User: What surface does this minibinder cover on its target, a pyridoxamine 5'-phosphate oxidase N-terminal domain-containing protein from an Acidobacteriota bacterium?

Target: MKNIYKEYFAFMKKAKSVYISSVDENTKPEISYSPCVVDDEKNVYILVSDLSKRTSSLVQGRNVSLMFIEPEDQCEDLYVRIRLIFECSTKQIERKTEKWNEQIPVFLDKFGDIINILKSLRDFKMFCFSPVSGSYVKGFGKAYTIEGGALDQISHVNFSTNQKM

Starting binder: SKVYSPAEIEFLFKANAVRQDYRGGKLSSREAQKALYALLDEYKDKISDDVLSLLAAAIANPDDNVEDKFDEAVAEAKAQS

A model of the two together, with the target as the first chain:
Amino acid sequence: MKNIYKEYFAFMKKAKSVYISSVDENTKPEISYSPCVVDDEKNVYILVSDLSKRTSSLVQGRNVSLMFIEPEDQCEDLYVRIRLIFECSTKQIERKTEKWNEQIPVFLDKFGDIINILKSLRDFKMFCFSPVSGSYVKGFGKAYTIEGGALDQISHVNFSTNQKM
Amino acid sequence: SKVYSPAEIEFLFKANAVRQDYRGGKLSSREAQKALYALLDEYKDKISDDVLSLLAAAIANPDDNVEDKFDEAVAEAKAQS
Repeated sequence: MKNIYKEYFAFMKKAKSVYISSVDENTKPEISYSPCVVDDEKNVYILVSDLSKRTSSLVQGRNVSLMFIEPEDQCEDLYVRIRLIFECSTKQIERKTEKWNEQIPVFLDKFGDIINILKSLRDFKMFCFSPVSGSYVKGFGKAYTIEGGALDQISHVNFSTNQKM
Repeated sequence: SKVYSPAEIEFLFKANAVRQDYRGGKLSSREAQKALYALLDEYKDKISDDVLSLLAAAIANPDDNVEDKFDEAVAEAKAQS
């Protein structure tokens, strides 16, 4: 299981973007996508404008599900496509805080000069998604749950379908 | 309503012209993106952050609400010019 931990963490650290699932104020599902930065504690950061409709849910602190997924053109069999899904808590990162100052240079390195513009615009907010639990799939019969405060309690999900019923 | 400066009106009209050139097939998506990034860089120190953000958000976080806010700004700039 240490190898699965290292694999999923390397997988998410290589990602430059993430799919984000949430619900709006009317409990209607939303899905979006954002460039992202991942830190060593598996927190995921995005920069989004509060002019966007979807940012309202994030400002309210609504929890999200995140998906990191293997590029389609690098996958031979899409039914076993590598993917990592987290349930996350959501927190806004305020400007001029330690977290803001730590993550902006990482965004700059990853995404270039557009970040110099976005960071100067007040409507652009930074959100931090902190995983609580998750799942990692890397092939047929190779599905894992991820739990614990360090997200290192990994269990093989193999066919124990009756555990909750 | 907001009163736009002459530079802000110029910015909104130029950005809208790029959007219309893309819609009319005169620019590819990549050419339009490059032109819009250049406009952000050119005007970032000449106009208010509120107006600059309308284009930045349309590039970075496109959705119907962001596009509507941009269109409203262009219509208002036309009314003021």

Advisor: It covers a largely hydrophobic patch formed by the target's helical Ile114 and Ile117, nearby Leu121 and Phe124, and loop residue Leu51, with polar Ser52 and Asp123 alongside. The structures, and every verdict on whether binding rises, falls or holds, are computed rather than measured.

User: Take the starting binder as the working design. Is binding up, down or flat with methionine in place of Leu54, valine in place of Ala57 and threonine in place of Pro62?

Advisor: Far down, by prediction. The binder's Ala57, in helix 3, rests against the target's Leu51, while the other two positions have no lasting contact. The mutant finds no reliable pose. Branched valine may crowd Leu51, though any of the mutations could be responsible.

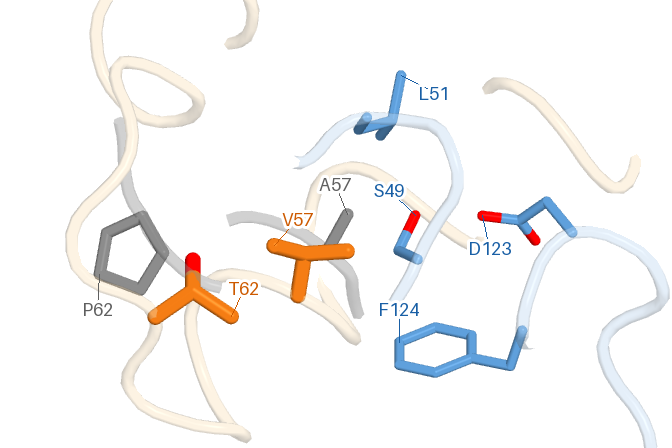
Valine in place of Ala57 and threonine in place of Pro62 near the target's Ser49, Leu51, Asp123 and Phe124, with old side chains gray, new ones orange and target residues blue. Dashes in these pictures mark polar contacts in a single prediction; the text follows the consensus of the predictions, so the two can differ.

User: Suppose someone swaps in lysine in place of Leu52 and leucine in place of Val66. Is that an upgrade?

Advisor: No, a predicted downgrade. The binder's Leu52 meets the target's Leu121, and Val66, in helix 4, meets the target's Leu51 and Ser52. No trustworthy pose emerges for the mutant. A charge beside Leu121, or extra bulk beside Leu51, could spoil the fit.

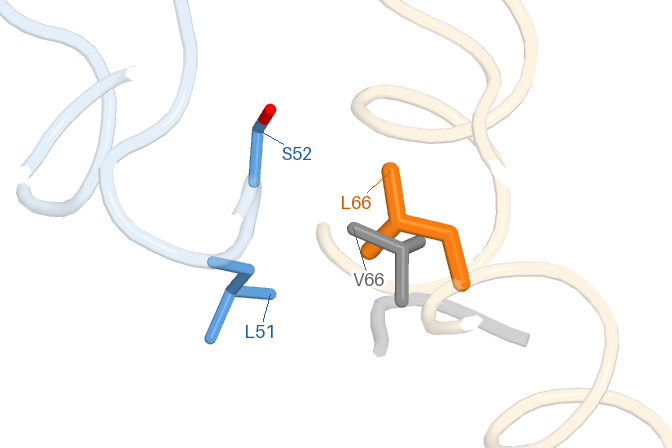
Leucine in place of Val66, with the target's Leu51 and Ser52.

User: What's the binding outcome of alanine in place of Ser29 and leucine in place of Tyr37?

Advisor: A predicted improvement, and this becomes the working design. Both lie in helix 2, with position 29 off the interface. Leucine keeps tyrosine's contact with the target's Ile114, and the binder's Ala60 gains the target's Leu118, although Asp63 and Lys69 lose some packing. The smaller side chain may let the binder settle closer, but its effect isn't isolated.

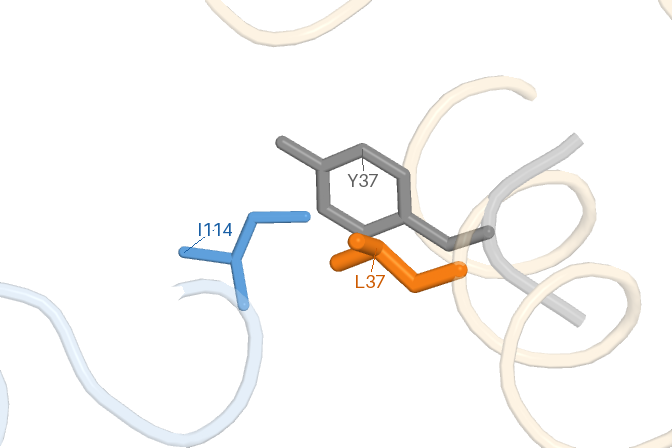
Leucine in place of Tyr37, beside the target's Ile114.

User: True or false: aspartate in place of Glu10 with isoleucine in place of Arg23 favors binding.

Advisor: False; predicted binding is about the same, so the working design stays. These helix 1 positions make no stable contact with the target before or after.

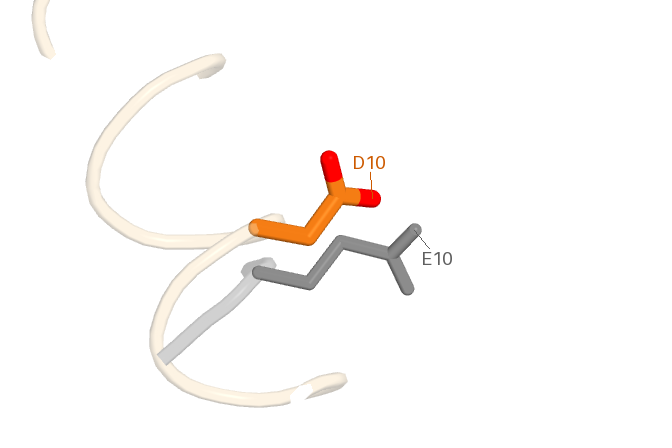
Aspartate in place of Glu10, with no target residue near enough to draw.

User: Could lysine in place of Pro6, valine in place of Asp41 and glutamate in place of Ala75 cost the binder some grip?

Advisor: No, the modelled grip tightens, and all three carry forward. Positions 6 and 75 lie away from the target, and valine only grazes the target's Ile117, as aspartate does. Elsewhere, the binder's Leu37 adds the target's Asp113, and Lys69 regains the target's Leu51. Removing a charge beside Ile117 may help, but the contacts don't single out a cause.

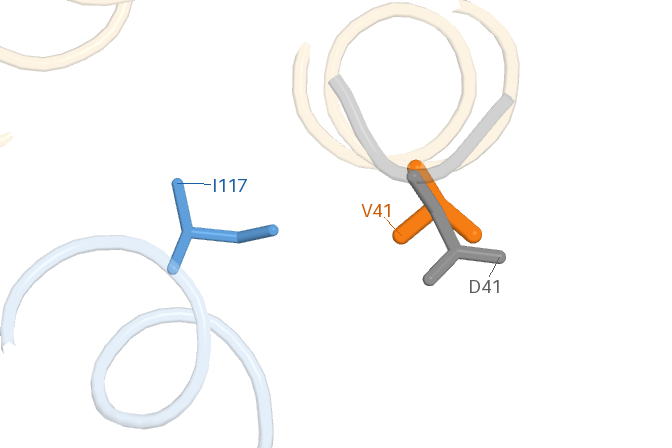
Valine in place of Asp41, near the target's Ile117.

User: Do leucine in place of Val41, glycine in place of Leu54 and asparagine in place of Asp63 make this a weaker binder?

Advisor: Yes, it is predicted to be weaker. Leu41 sits more fully against the target's Ile117, and position 54 still just brushes the target's Leu51. But the binder's loop residue 63 loses its hydrogen bond to the target's Ser52, and Asn65 loses its bond to the Leu51 backbone. Neutral asparagine may be a poorer acceptor than aspartate, and glycine may loosen helix 3.

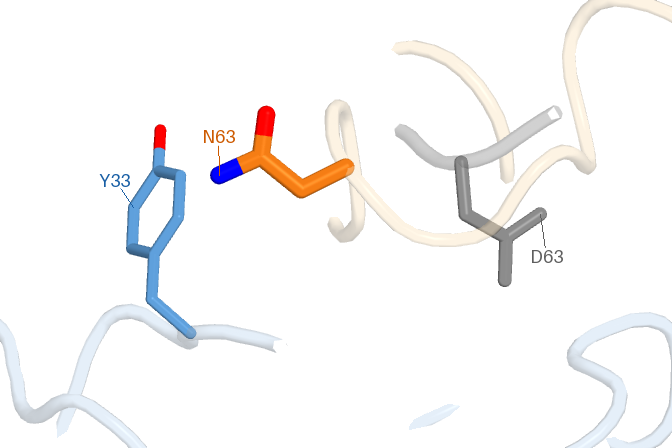
Asparagine in place of Asp63 near the target's Tyr33, with the old binder laid onto the new pose.

User: Up, down or flat for arginine in place of Leu40 and leucine in place of Ala56?

Advisor: Sharply down, in the prediction. The binder's Leu40 lies against the target's Ile117, and Ala56 against the target's Phe124. The mutant has no dependable pose. Arginine brings charge to a greasy surface, and leucine may overfill the space a methyl group occupies.

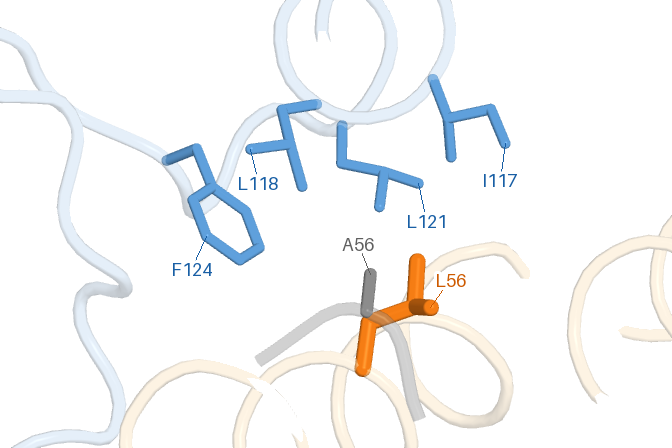
Leucine in place of Ala56, among the target's Ile117, Leu118, Leu121 and Phe124.

User: Would glycine in place of Ala60 and glutamate in place of Lys69 be an upgrade?

Advisor: No, a large predicted downgrade. The binder's Ala60 nestles against the target's Leu118 and Phe124, whereas glycine merely skims the target's Pro35. Glutamate also gives up most of Lys69's contact with the target's Leu51. Both changes plausibly strip away nonpolar packing.

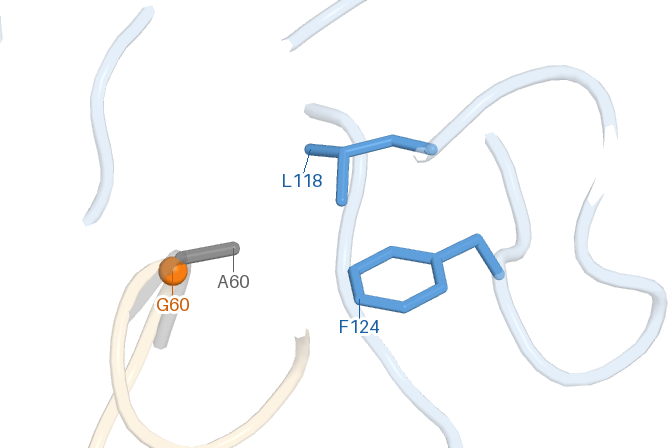
Glycine in place of Ala60, with the target's Leu118 and Phe124.

User: What comes of tyrosine in place of Leu52, threonine in place of Ala57 and valine in place of Ile59?

Advisor: A large reduction in predicted binding. Where Leu52 lightly touches the target's Ile117 and Leu121, tyrosine lies along its Leu121, Arg122 and Asp123, hydrogen bonding to the last. But the pose shifts: Thr57 nearly loses the target's Leu51, Val59 loses a faint contact with its Ile114, and the binder's Ala60 leaves the target's Phe124. The binder's Leu37 and Asp49 shed contacts too. Tyrosine's gains apparently cannot pay for the displaced packing.

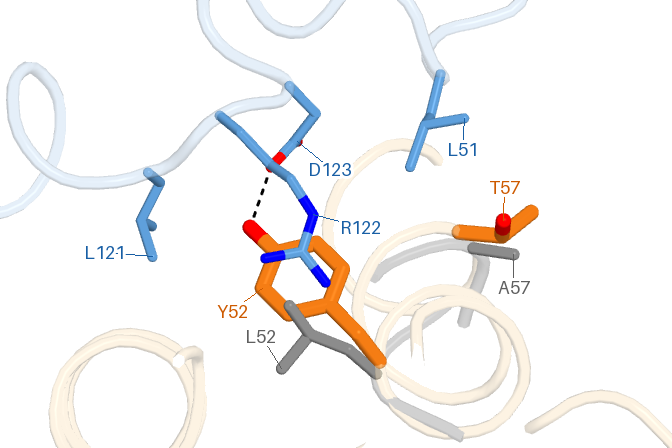
Tyrosine in place of Leu52 and threonine in place of Ala57 by the target's Leu51, Leu121, Arg122 and Asp123, with the old binder laid onto the new pose.

User: True or false: alanine in place of Lys44, phenylalanine in place of Ala56 and asparagine in place of Asp63 favor binding.

Advisor: False; they are predicted to disfavor it heavily, leaving no credible pose. The binder's Lys44 only grazes the target's Ile117 and Ser120. Likelier causes are a ring forced into Ala56's spot against the target's Phe124, and the change to Asp63, which bonds to the target's Ser52.

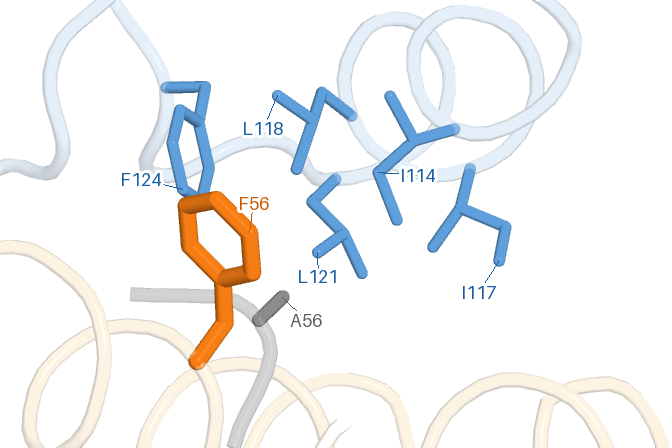
Phenylalanine in place of Ala56, among the target's Ile114, Ile117, Leu118, Leu121 and Phe124.

User: Could glutamine in place of both Leu54 and Ala56 cost some grip?

Advisor: Yes, the modelled grip loosens greatly, and no pose is convincing. The binder's Leu54 hardly reaches the target's Leu51, though it may support the fold. At 56, glutamine brings both length and polarity to the target's Phe124, probably a poor match.

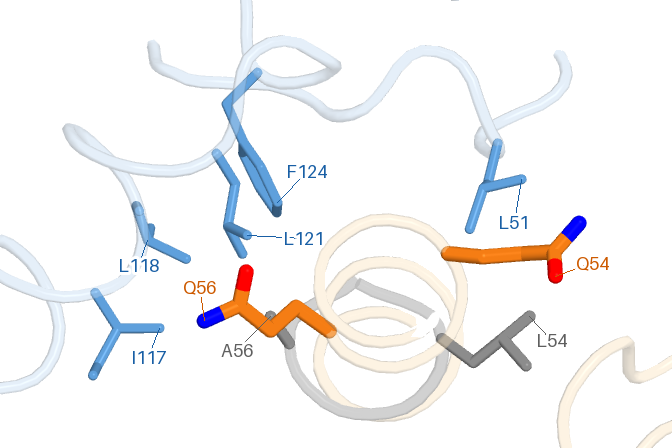
Glutamine in place of Ala56 and Leu54 near the target's Leu51, Ile117, Leu118, Leu121 and Phe124, with the mutant laid onto the earlier design's pose.

User: Is the binder weaker with phenylalanine in place of Ile59 and lysine in place of Asn61?

Advisor: Yes, far weaker by prediction. Phenylalanine firms up a light contact with the target's Ile114. Lysine trades asparagine's packing on the target's Val48 for contact with its Ser34 and a bond to its Tyr33 backbone, while the binder's Val66 leaves the target's Ser52. These contacts don't readily explain so large a drop.

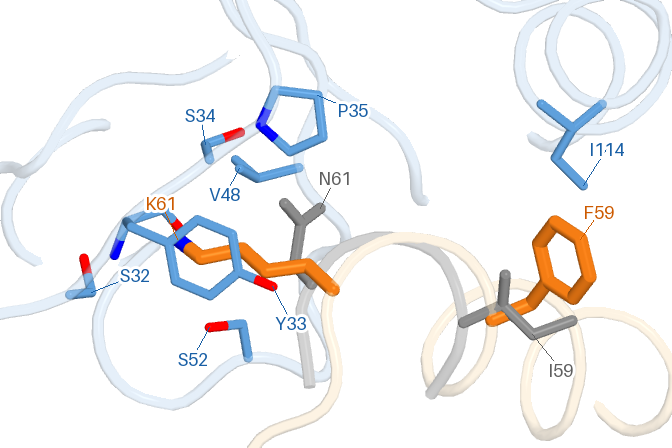
Lysine in place of Asn61 and phenylalanine in place of Ile59, with target residues including Tyr33, Ser34, Val48 and Ile114.

User: Up, down or flat for valine in place of Ala56 and glutamate in place of Asn65?

Advisor: Predicted binding is far down. With no reliable pose, neither Ala56's contact with the target's Phe124 nor Asn65's bond to the target's Leu51 backbone has a clear replacement. Leucine, phenylalanine, glutamine and now valine at 56 all accompany this result, suggesting there is room only for something tiny, though none is tested alone.

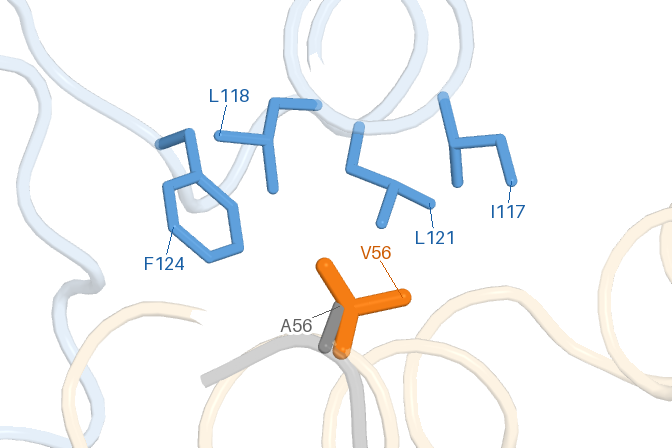
Valine in place of Ala56, among the target's Ile117, Leu118, Leu121 and Phe124.

User: Suppose we have phenylalanine in place of Ser53, alanine in place of Asn65 and asparagine in place of Val66. An upgrade?

Advisor: No, a steep predicted downgrade. Phenylalanine spreads over the target's Ser49, Leu51, Leu121, Asp123 and Phe124, but forfeits serine's hydrogen bond to Asp123. Positions 65 and 66 keep only glancing contacts, the binder's Ala57 loses the target's Leu51, and its Asp50 comes near the like-charged target Asp123. The ring may wedge helix 3 out of position.

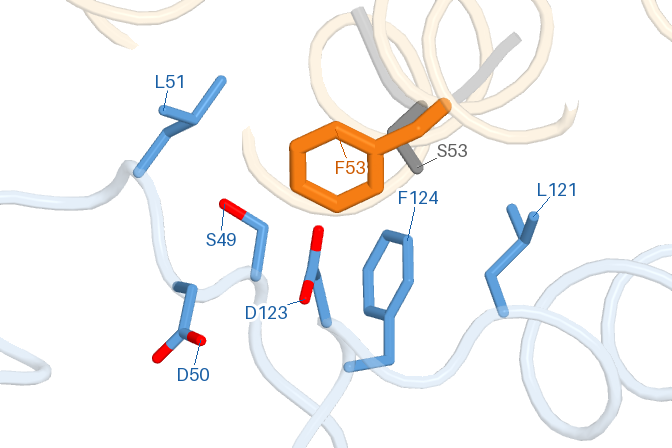
Phenylalanine in place of Ser53, with the target's Ser49, Asp50, Leu51, Leu121, Asp123 and Phe124.

User: What's the outcome of phenylalanine in place of Ala32 and glutamine in place of Leu37?

Advisor: No meaningful predicted shift, so neither is kept. Position 32 stays clear of the target. Glutamine drops leucine's contact with the target's Asp113 but, like tyrosine and leucine, lies against its Ile114, so this position seems to tolerate polarity.

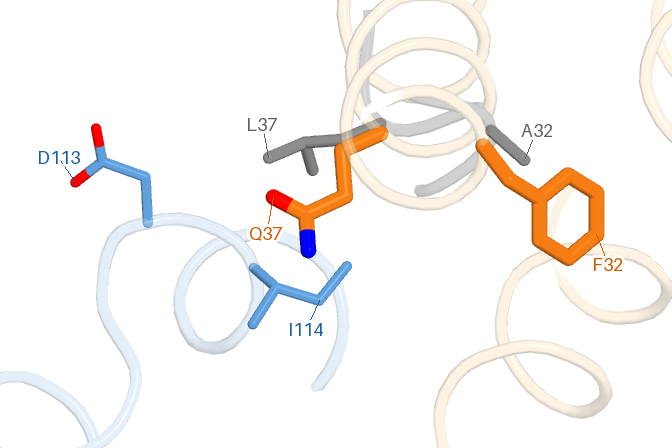
Glutamine in place of Leu37 and phenylalanine in place of Ala32, with the target's Asp113 and Ile114.

User: True or false: phenylalanine in place of Leu36, glutamate in place of Asp64 and lysine in place of Glu72 favor binding.

Advisor: True, as predicted, and this becomes the working design. Positions 36 and 72 make no lasting target contact, while the longer Glu64 just reaches the target's Lys53, perhaps adding charge attraction. The binder's Asn65 loses its bond to the target's Leu51 backbone, and Val66 its contact with the target's Ser52, so neither seems essential. The contacts explain the gain only weakly.

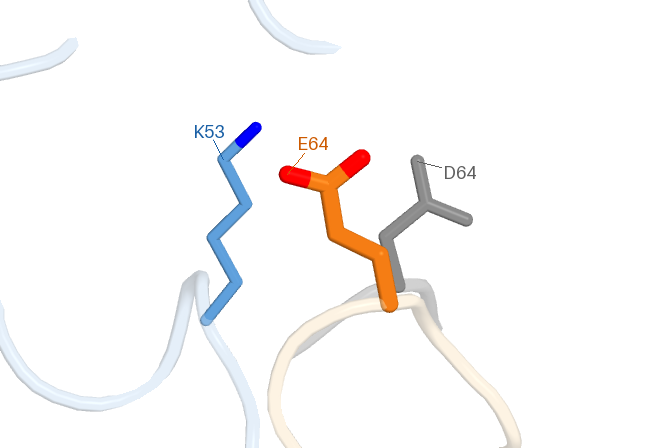
Glutamate in place of Asp64, near the target's Lys53.

User: Which design is best overall, and what does this target want?

Advisor: That last mutant, which has a confident modelled interface and is predicted to bind far better than the start. It carries Lys6, Ala29, Phe36, Leu37, Val41, Glu64, Lys72 and Glu75.

Final binder: SKVYSKAEIEFLFKANAVRQDYRGGKLSAREAQKAFLALLVEYKDKISDDVLSLLAAAIANPDENVEDKFDKAVEEAKAQS

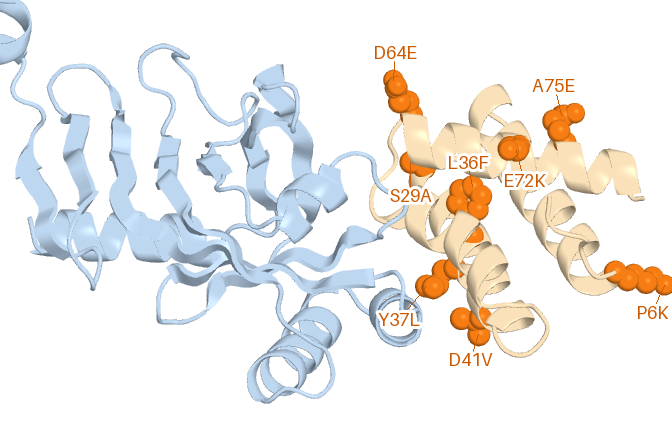
The whole final complex, with the target pale blue, the binder pale orange and side chains that differ from the start as orange spheres.

The predictions favor small nonpolar side chains at the center: the binder's Ala56 and Ala60 against the target's Phe124 and Leu118, and Ala57 against its Leu51. Around them, they favor aliphatic packing from the binder's Leu37 and Ile59 on the target's Ile114, Leu40 on Ile117, Leu52 on Leu121, and Val66 and the stem of Lys69 on Leu51. At the rim, they favor hydrogen bonding from the binder's Ser53 to the target's Asp123, Asp63 to Ser52 and the Lys53 backbone, and Lys44 to Ser120.

Since the mutations come in groups, single positions remain inferences. Still, the predictions argue against enlarging binder positions 53, 56 or 57, putting glycine in helix 3, adding charge at 40 or 52, or neutralizing Asp63. The predicted gains come from changing the periphery while leaving helix 3 intact.